Recognition of a Flavobacterium response regulator by a nanobody

The target is a response regulator from Flavobacterium, or possibly one domain of it. The site spans helices and neighbouring loops, and the binder is a 112-residue nanobody. Nothing here has been tested in an assay, so all structures and effects on binding are a model's predictions.

Target sequence: MDSRTIYYLDIDNEDLYFFKHVIEALGHRISIYKDGYKMMQDLKQSETKPDILFLGTHMPILNGKELIVILKNSENLKAIPIVIVSGALPKKLLRHYQDAGVKHIMKKTKGTDYKAAFKEVLEMKFVL

Starting nanobody sequence: EVQLVESGGGLVQAGGSLRLSCVASGIGASLEFMAWYRQPPGNERDWVATIWGDGPYYADSVKGRFTVSRDNAKNTLYLQMNSLEPEDTATYYCWDGKNQIWGQGTLVTVSS

Residues are numbered sequentially along each chain, without an antibody numbering scheme. The site combines nonpolar target residues, including Met40, Ile61, Leu62, Val69, Ile70 and Leu77, with the aromatic Tyr37 and polar residues such as Gln41, Lys44, Glu66, Asn73 and Ser74. The nanobody meets it with all three complementarity-determining regions (CDRs) and part of its framework. Both chains have a Tyr37. Each design makes one substitution in the current lead, initially the starting nanobody, and is compared with that lead.

Lys98Gly, in CDR3, is predicted to improve binding. The lysine lies against target Tyr37, which the glycine only grazes, while binder Asp54 gains a hydrogen bond to the backbone of target Glu75. Removing a long, positively charged side chain may let the nanobody settle more comfortably. This design becomes the current lead.

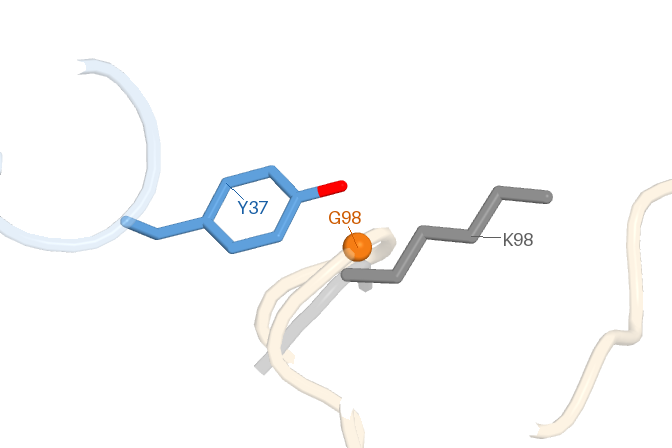
Lys98Gly beside target Tyr37, with the old side chain in gray, the new residue in orange and the target in blue. In every panel, a dashed line is a polar contact in that particular model; a bond that most other predictions lack is treated as absent in the text.

Tyr58Trp, in CDR2, leaves predicted binding about the same. Either ring only brushes target Val69, so the position seems peripheral, and losing the contact between binder Trp47 and target Ile70 has little apparent cost. Tyr58 stays.

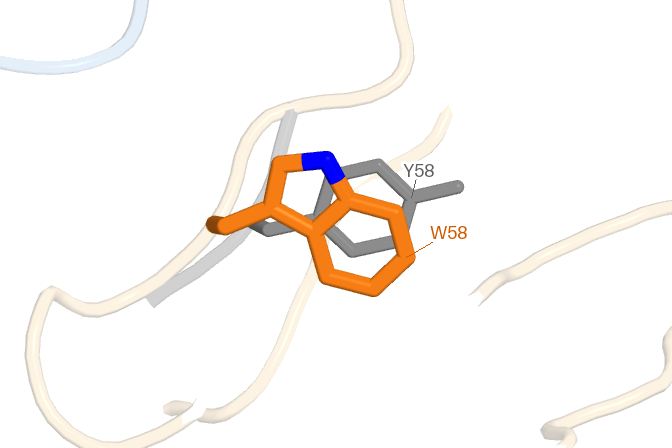
Tyr58Trp, with no target residue close enough to be drawn.

With Tyr57Trp, one residue earlier, predicted binding is far weaker. The tyrosine rests against target Ile70, Asn73 and Ser74, and the tryptophan design cannot be placed reliably on the target. The larger ring may not fit the space, and the substitution is discarded.

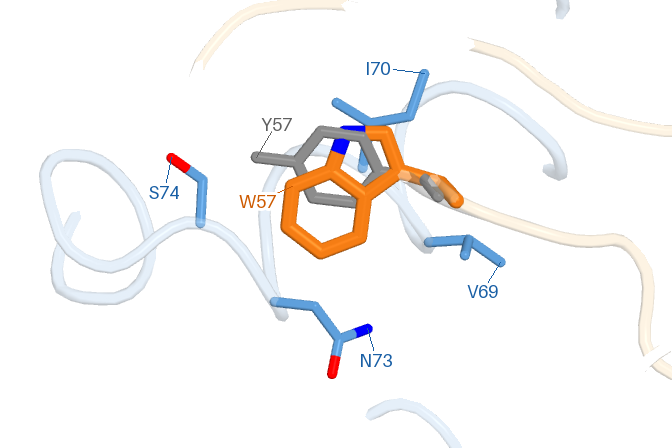
Tyr57Trp near target Val69, Ile70, Asn73 and Ser74.

Glu32Asp, in CDR1, is predicted to improve binding. Both acids make only marginal contact with target Lys44, but binder Tyr37, in the framework, now meets target Ile61. The shorter side chain keeps the negative charge and may help indirectly, through a small shift in seating. Asp32 joins Gly98 in the current lead.

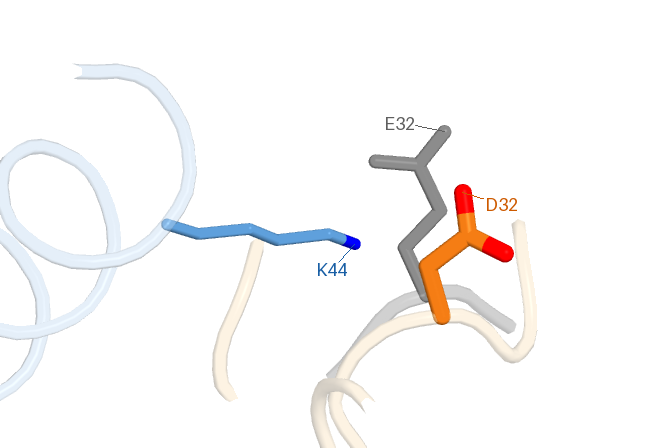
Glu32Asp near target Lys44.

Predicted binding is weaker with Phe33Ile, also in CDR1. Isoleucine reaches the same target residues, Tyr37, Met40 and Leu62, and binder Asp32 even gains a hydrogen bond to target Tyr37 and a salt bridge to target Lys44. However, binder Tyr37 loses target Ile61, and binder Gln100 loses target Tyr37. A flat ring probably fills this patch better than a branched chain, so the lead keeps Phe33.

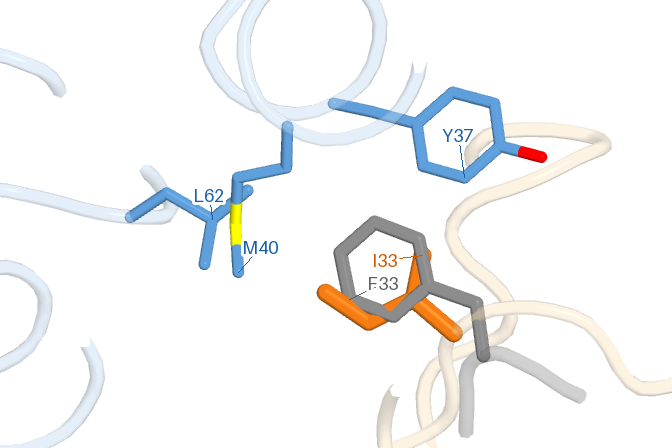
Phe33Ile among target Tyr37, Met40 and Leu62.

Gly98Arg is predicted to impair binding. The glycine in the current lead just skims target Gln41, whereas arginine lies against target Tyr37, and binder Gln100 loses its contact with that ring. As with the original lysine, a long, positive side chain seems to cost more than its contact returns. Gly98 remains.

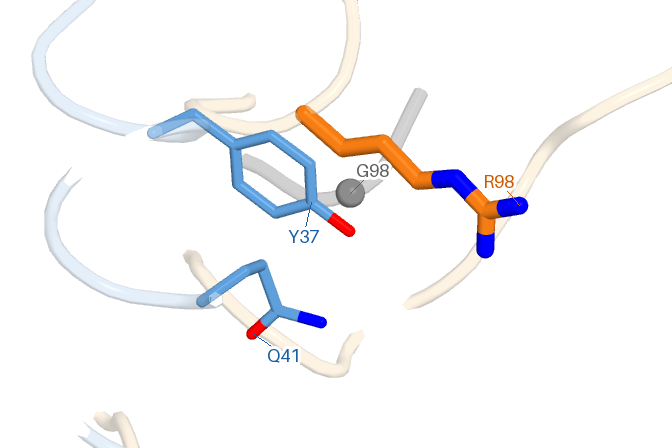
Gly98Arg near target Tyr37 and Gln41.

Asp54Gln, in CDR2, makes no appreciable difference to predicted binding. Aspartate touches target Ser74 and hydrogen-bonds to the backbone of target Glu75, while glutamine keeps only a glancing contact with Glu75. Neither the charge nor that bond appears essential. The lead is unchanged.

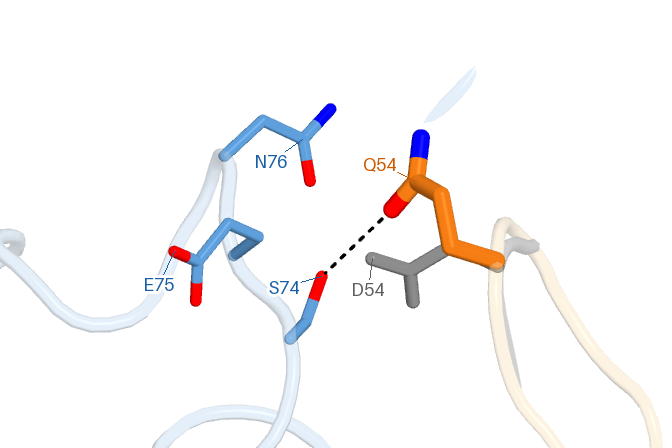
Asp54Gln beside target Ser74, Glu75 and Asn76.

Trp95Leu, in CDR3, weakens predicted binding. Tryptophan covers target Ile61 and Leu62, but leucine meets target Tyr37 instead. Binder Phe33 also loses target Leu62, and binder Gln100 loses target Tyr37. The broad indole ring probably buries the two aliphatic residues in a way that leucine cannot, and it is retained.

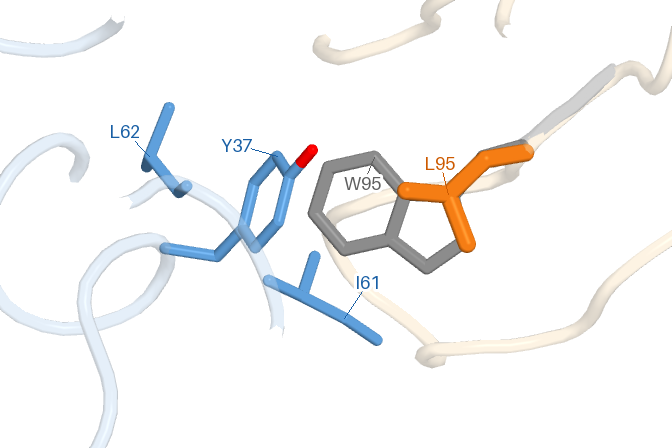
Trp95Leu near target Tyr37, Ile61 and Leu62.

Tyr57Ile is predicted to impair binding severely. No dependable arrangement of the complex replaces the tyrosine's contacts with target Ile70, Asn73 and Ser74. Nonpolar character alone appears insufficient here, and the design is set aside.

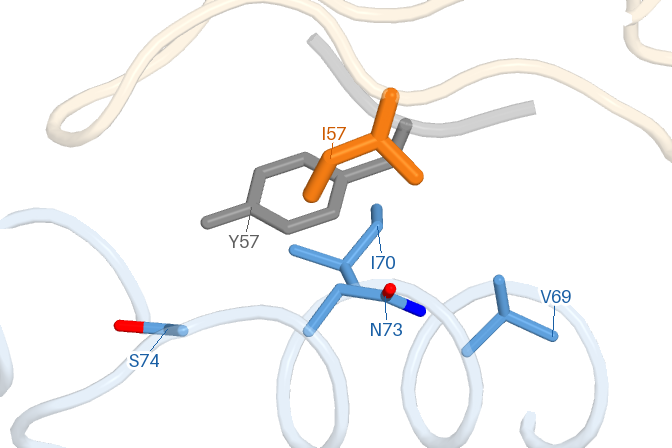
Tyr57Ile near target Val69, Ile70, Asn73 and Ser74.

With Asp32Leu, predicted binding is much weaker. The aspartate sits at the edge of contact with target Lys44, and leucine makes no consistent contact with the target. So small a change in contacts does not explain the loss, although attraction between an acid and the lysine could act over a distance. Asp32 stays.

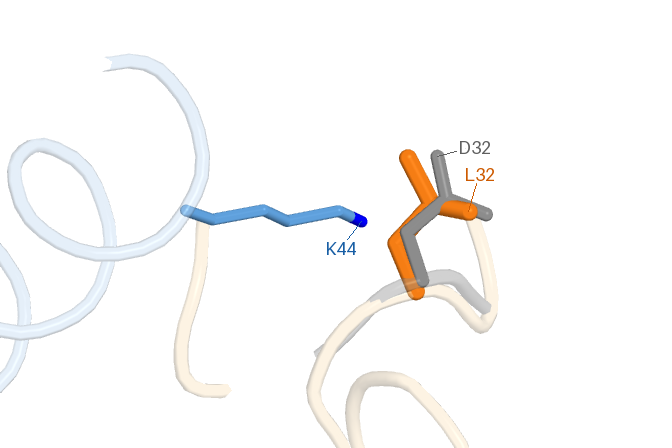
Asp32Leu near target Lys44.

Phe33Glu causes a large drop in predicted binding. The ring that meets target Tyr37, Met40 and Leu62 is gone, and the nanobody's position becomes uncertain. Burying a carboxylate in this mostly nonpolar patch would strip it of water, which may be why it fares worse than isoleucine. It is not kept.

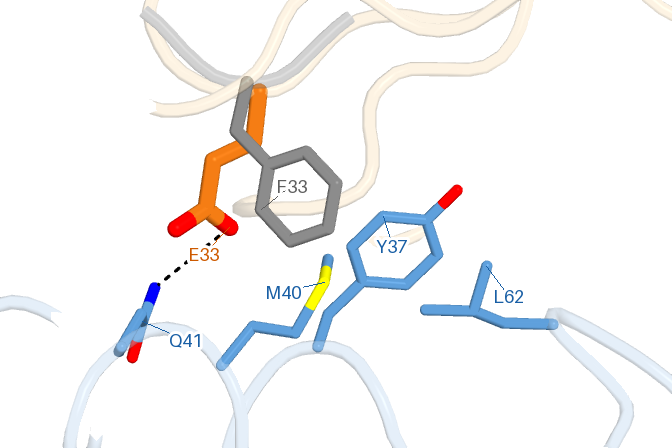
Phe33Glu among target Tyr37, Met40, Gln41 and Leu62.

Predicted binding is far weaker with Tyr57Gln, and no trustworthy model of the complex emerges. Glutamine could in principle hydrogen-bond to target Asn73 or Ser74, but it offers no ring to lay against target Ile70. The lead keeps its tyrosine.

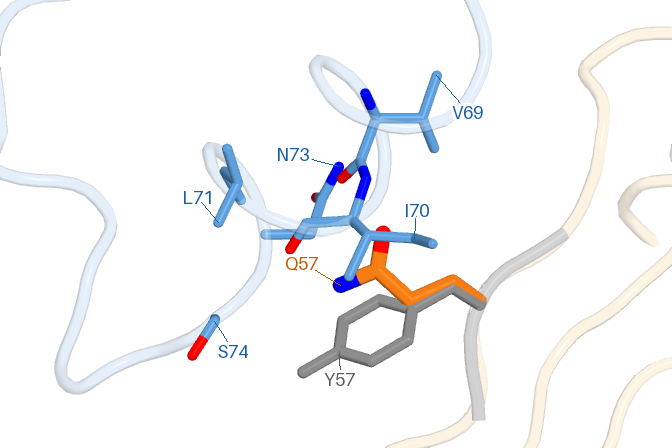
Tyr57Gln, laid onto the earlier design's pose, near target Val69, Ile70, Asn73 and Ser74.

Tyr57Val is predicted to impair binding greatly. Valine keeps target Ile70 and Asn73 and trades Ser74 for Val69. Elsewhere, binder Phe33, Tyr37 and Trp47 lose target Met40, Ile61 and Ile70, respectively. These scattered losses suggest that the tyrosine helps seat the whole nanobody, and valine is not adopted.

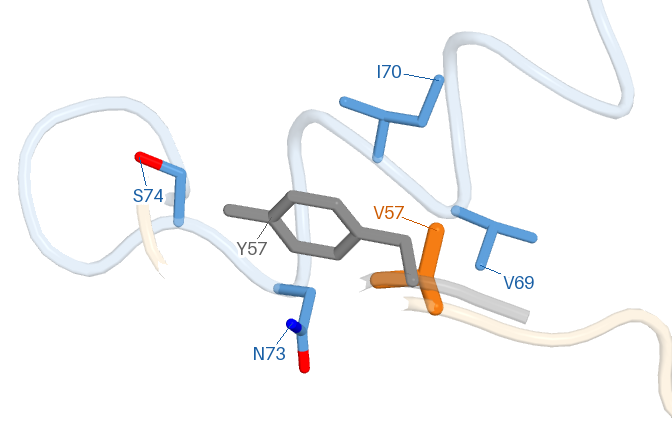
Tyr57Val near target Val69, Ile70, Asn73 and Ser74.

Asp54Val makes predicted binding weaker. Valine gives up the aspartate's contacts with target Ser74 and Glu75 and forms no lasting ones of its own. Binder Trp47 also loses target Ile70, and binder Tyr57 loses target Ser74. Since glutamine is tolerated, the trouble may be a branched, nonpolar side chain beside a polar target loop. Asp54 remains.

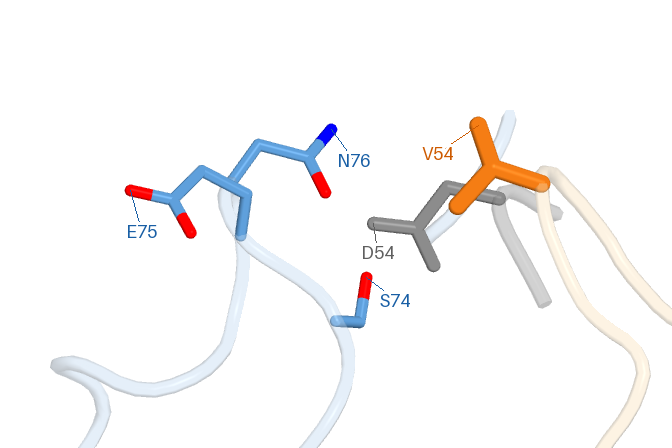
Asp54Val beside target Ser74, Glu75 and Asn76.

With Tyr57Arg, predicted binding falls sharply, and the complex cannot be modelled with confidence. Arginine has length and a flat tip, but its flexibility and charge probably make it a poor stand-in for the ring against target Ile70, Asn73 and Ser74. The lead stands.

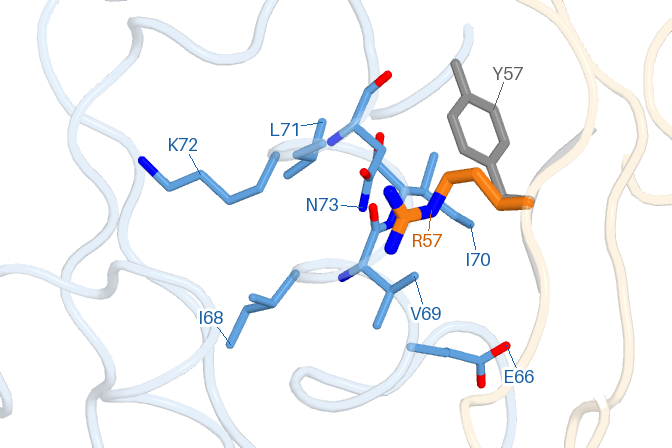
Tyr57Arg, laid onto the earlier design's pose, near target residues including Glu66, Val69, Ile70 and Asn73.

Gly97Asp, in CDR3, is predicted to impair binding severely. The glycine lightly touches target Tyr37, while the aspartate design has no reliable placement. A carboxylate may be hard to accommodate beside that ring and the nonpolar target Ile61 and Leu62. The substitution is dropped.

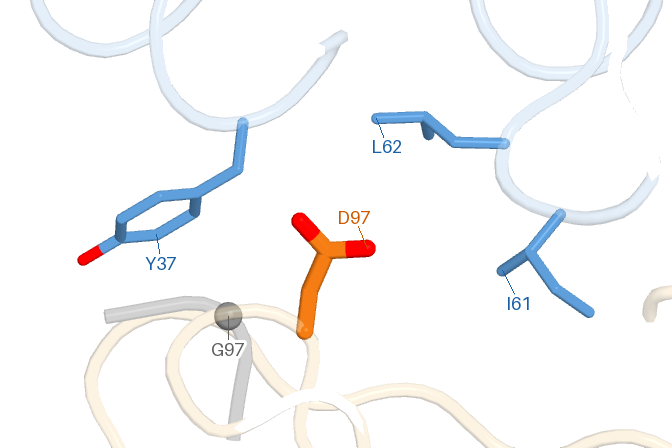
Gly97Asp near target Tyr37, Ile61 and Leu62.

Gly98Lys, which restores the starting residue, weakens predicted binding. In place of the glycine's faint contact with target Gln41, lysine makes a faint one with target Tyr37, and binder Tyr37 loses target Ile61. This agrees with the earlier comparisons at the position, and Gly98 is kept.

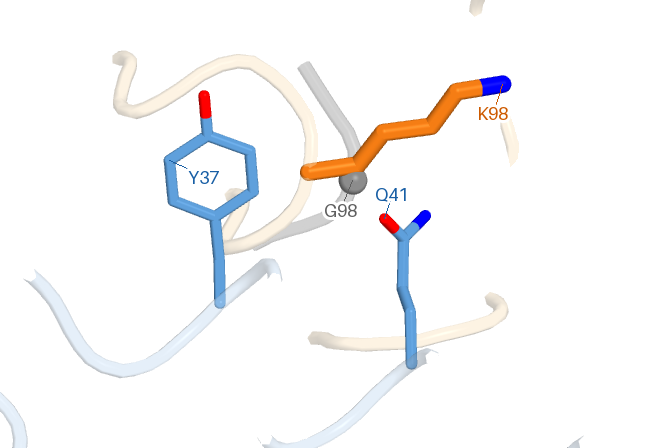
Gly98Lys near target Tyr37 and Gln41.

Predicted binding is stronger with Gly97Ala. The added methyl group turns a light touch on target Tyr37 into close packing, and binder Trp52 gains a hydrogen bond to target Gln41. Binder Asp54 loses its bond to target Glu75, and binder Gln100 loses target Tyr37. Alanine probably fills a small gap without the cost of burying a charge. This design becomes the current lead.

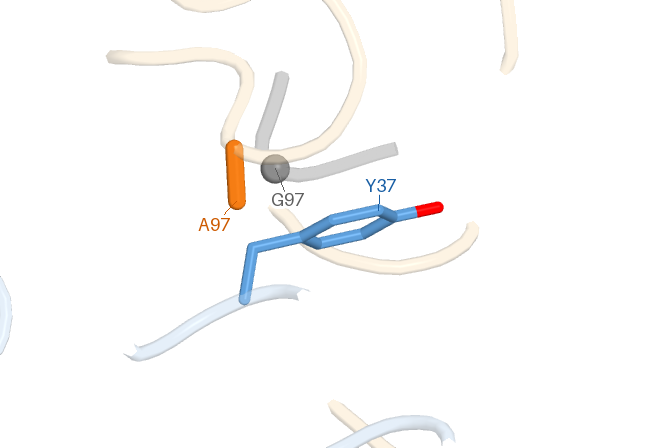
Gly97Ala beside target Tyr37.

Tyr57Asp leaves predicted binding far weaker. The tyrosine's contacts with target Ile70, Asn73 and Ser74 give way to a complex with no well-defined arrangement. A short, charged side chain is unlikely to cover Ile70 as the ring does, and the design is not carried forward.

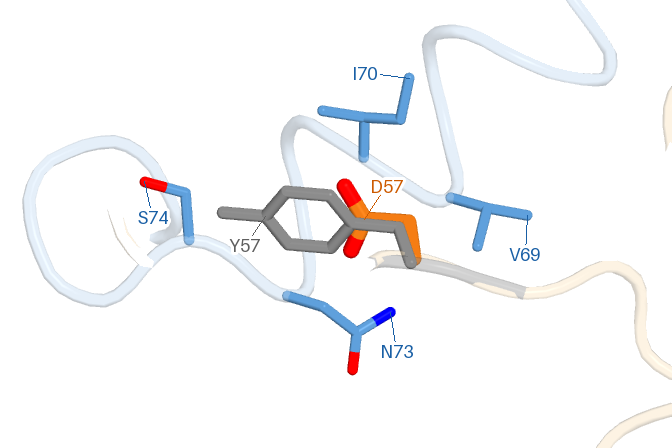
Tyr57Asp, laid onto the earlier design's pose, near target Val69, Ile70, Asn73 and Ser74.

The best design overall combines Glu32Asp, Gly97Ala and Lys98Gly. Its predicted binding is far stronger than that of the starting nanobody, although the modelled interface carries only moderate confidence.

Final nanobody sequence: EVQLVESGGGLVQAGGSLRLSCVASGIGASLDFMAWYRQPPGNERDWVATIWGDGPYYADSVKGRFTVSRDNAKNTLYLQMNSLEPEDTATYYCWDAGNQIWGQGTLVTVSS

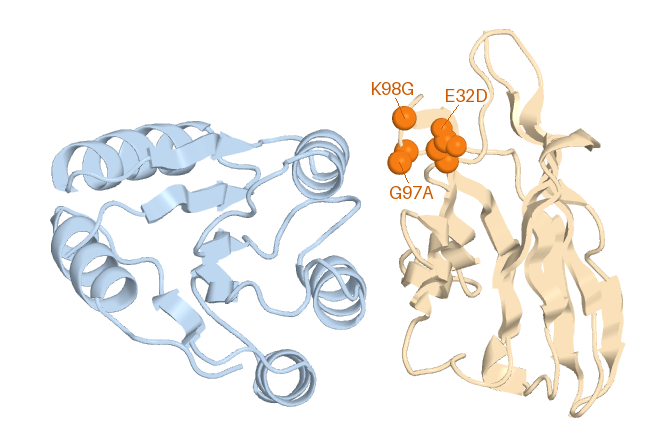
The final complex, with the target in pale blue, the binder in pale orange and the side chains that differ from the start as orange spheres.

Against this target, the predictions favor aromatic side chains spread over the nonpolar parts of the site. Binder Tyr57, against target Ile70, Asn73 and Ser74, appears especially exacting, since all six replacements, even tryptophan, greatly weaken predicted binding. Binder Phe33 suits target Tyr37, Met40 and Leu62, and binder Trp95 suits target Ile61 and Leu62, both better than the aliphatic residues tried. Binder Tyr37, Trp47, Thr50, Trp52 and Trp102 complete the modelled interface, with hydrogen bonds from Tyr37 to target Glu66 and from Trp52 to target Gln41, but their preferences are untested.

Around these residues, the predictions favor small side chains near target Tyr37, with alanine at binder position 97 and glycine at 98. They favor a short acid at 32 and a polar residue at 54, while 58 accepts tyrosine or tryptophan. They disfavor acids at 33 and 97, long positive side chains at 98, leucine at 32, valine at 54 and every tested departure from tyrosine at 57.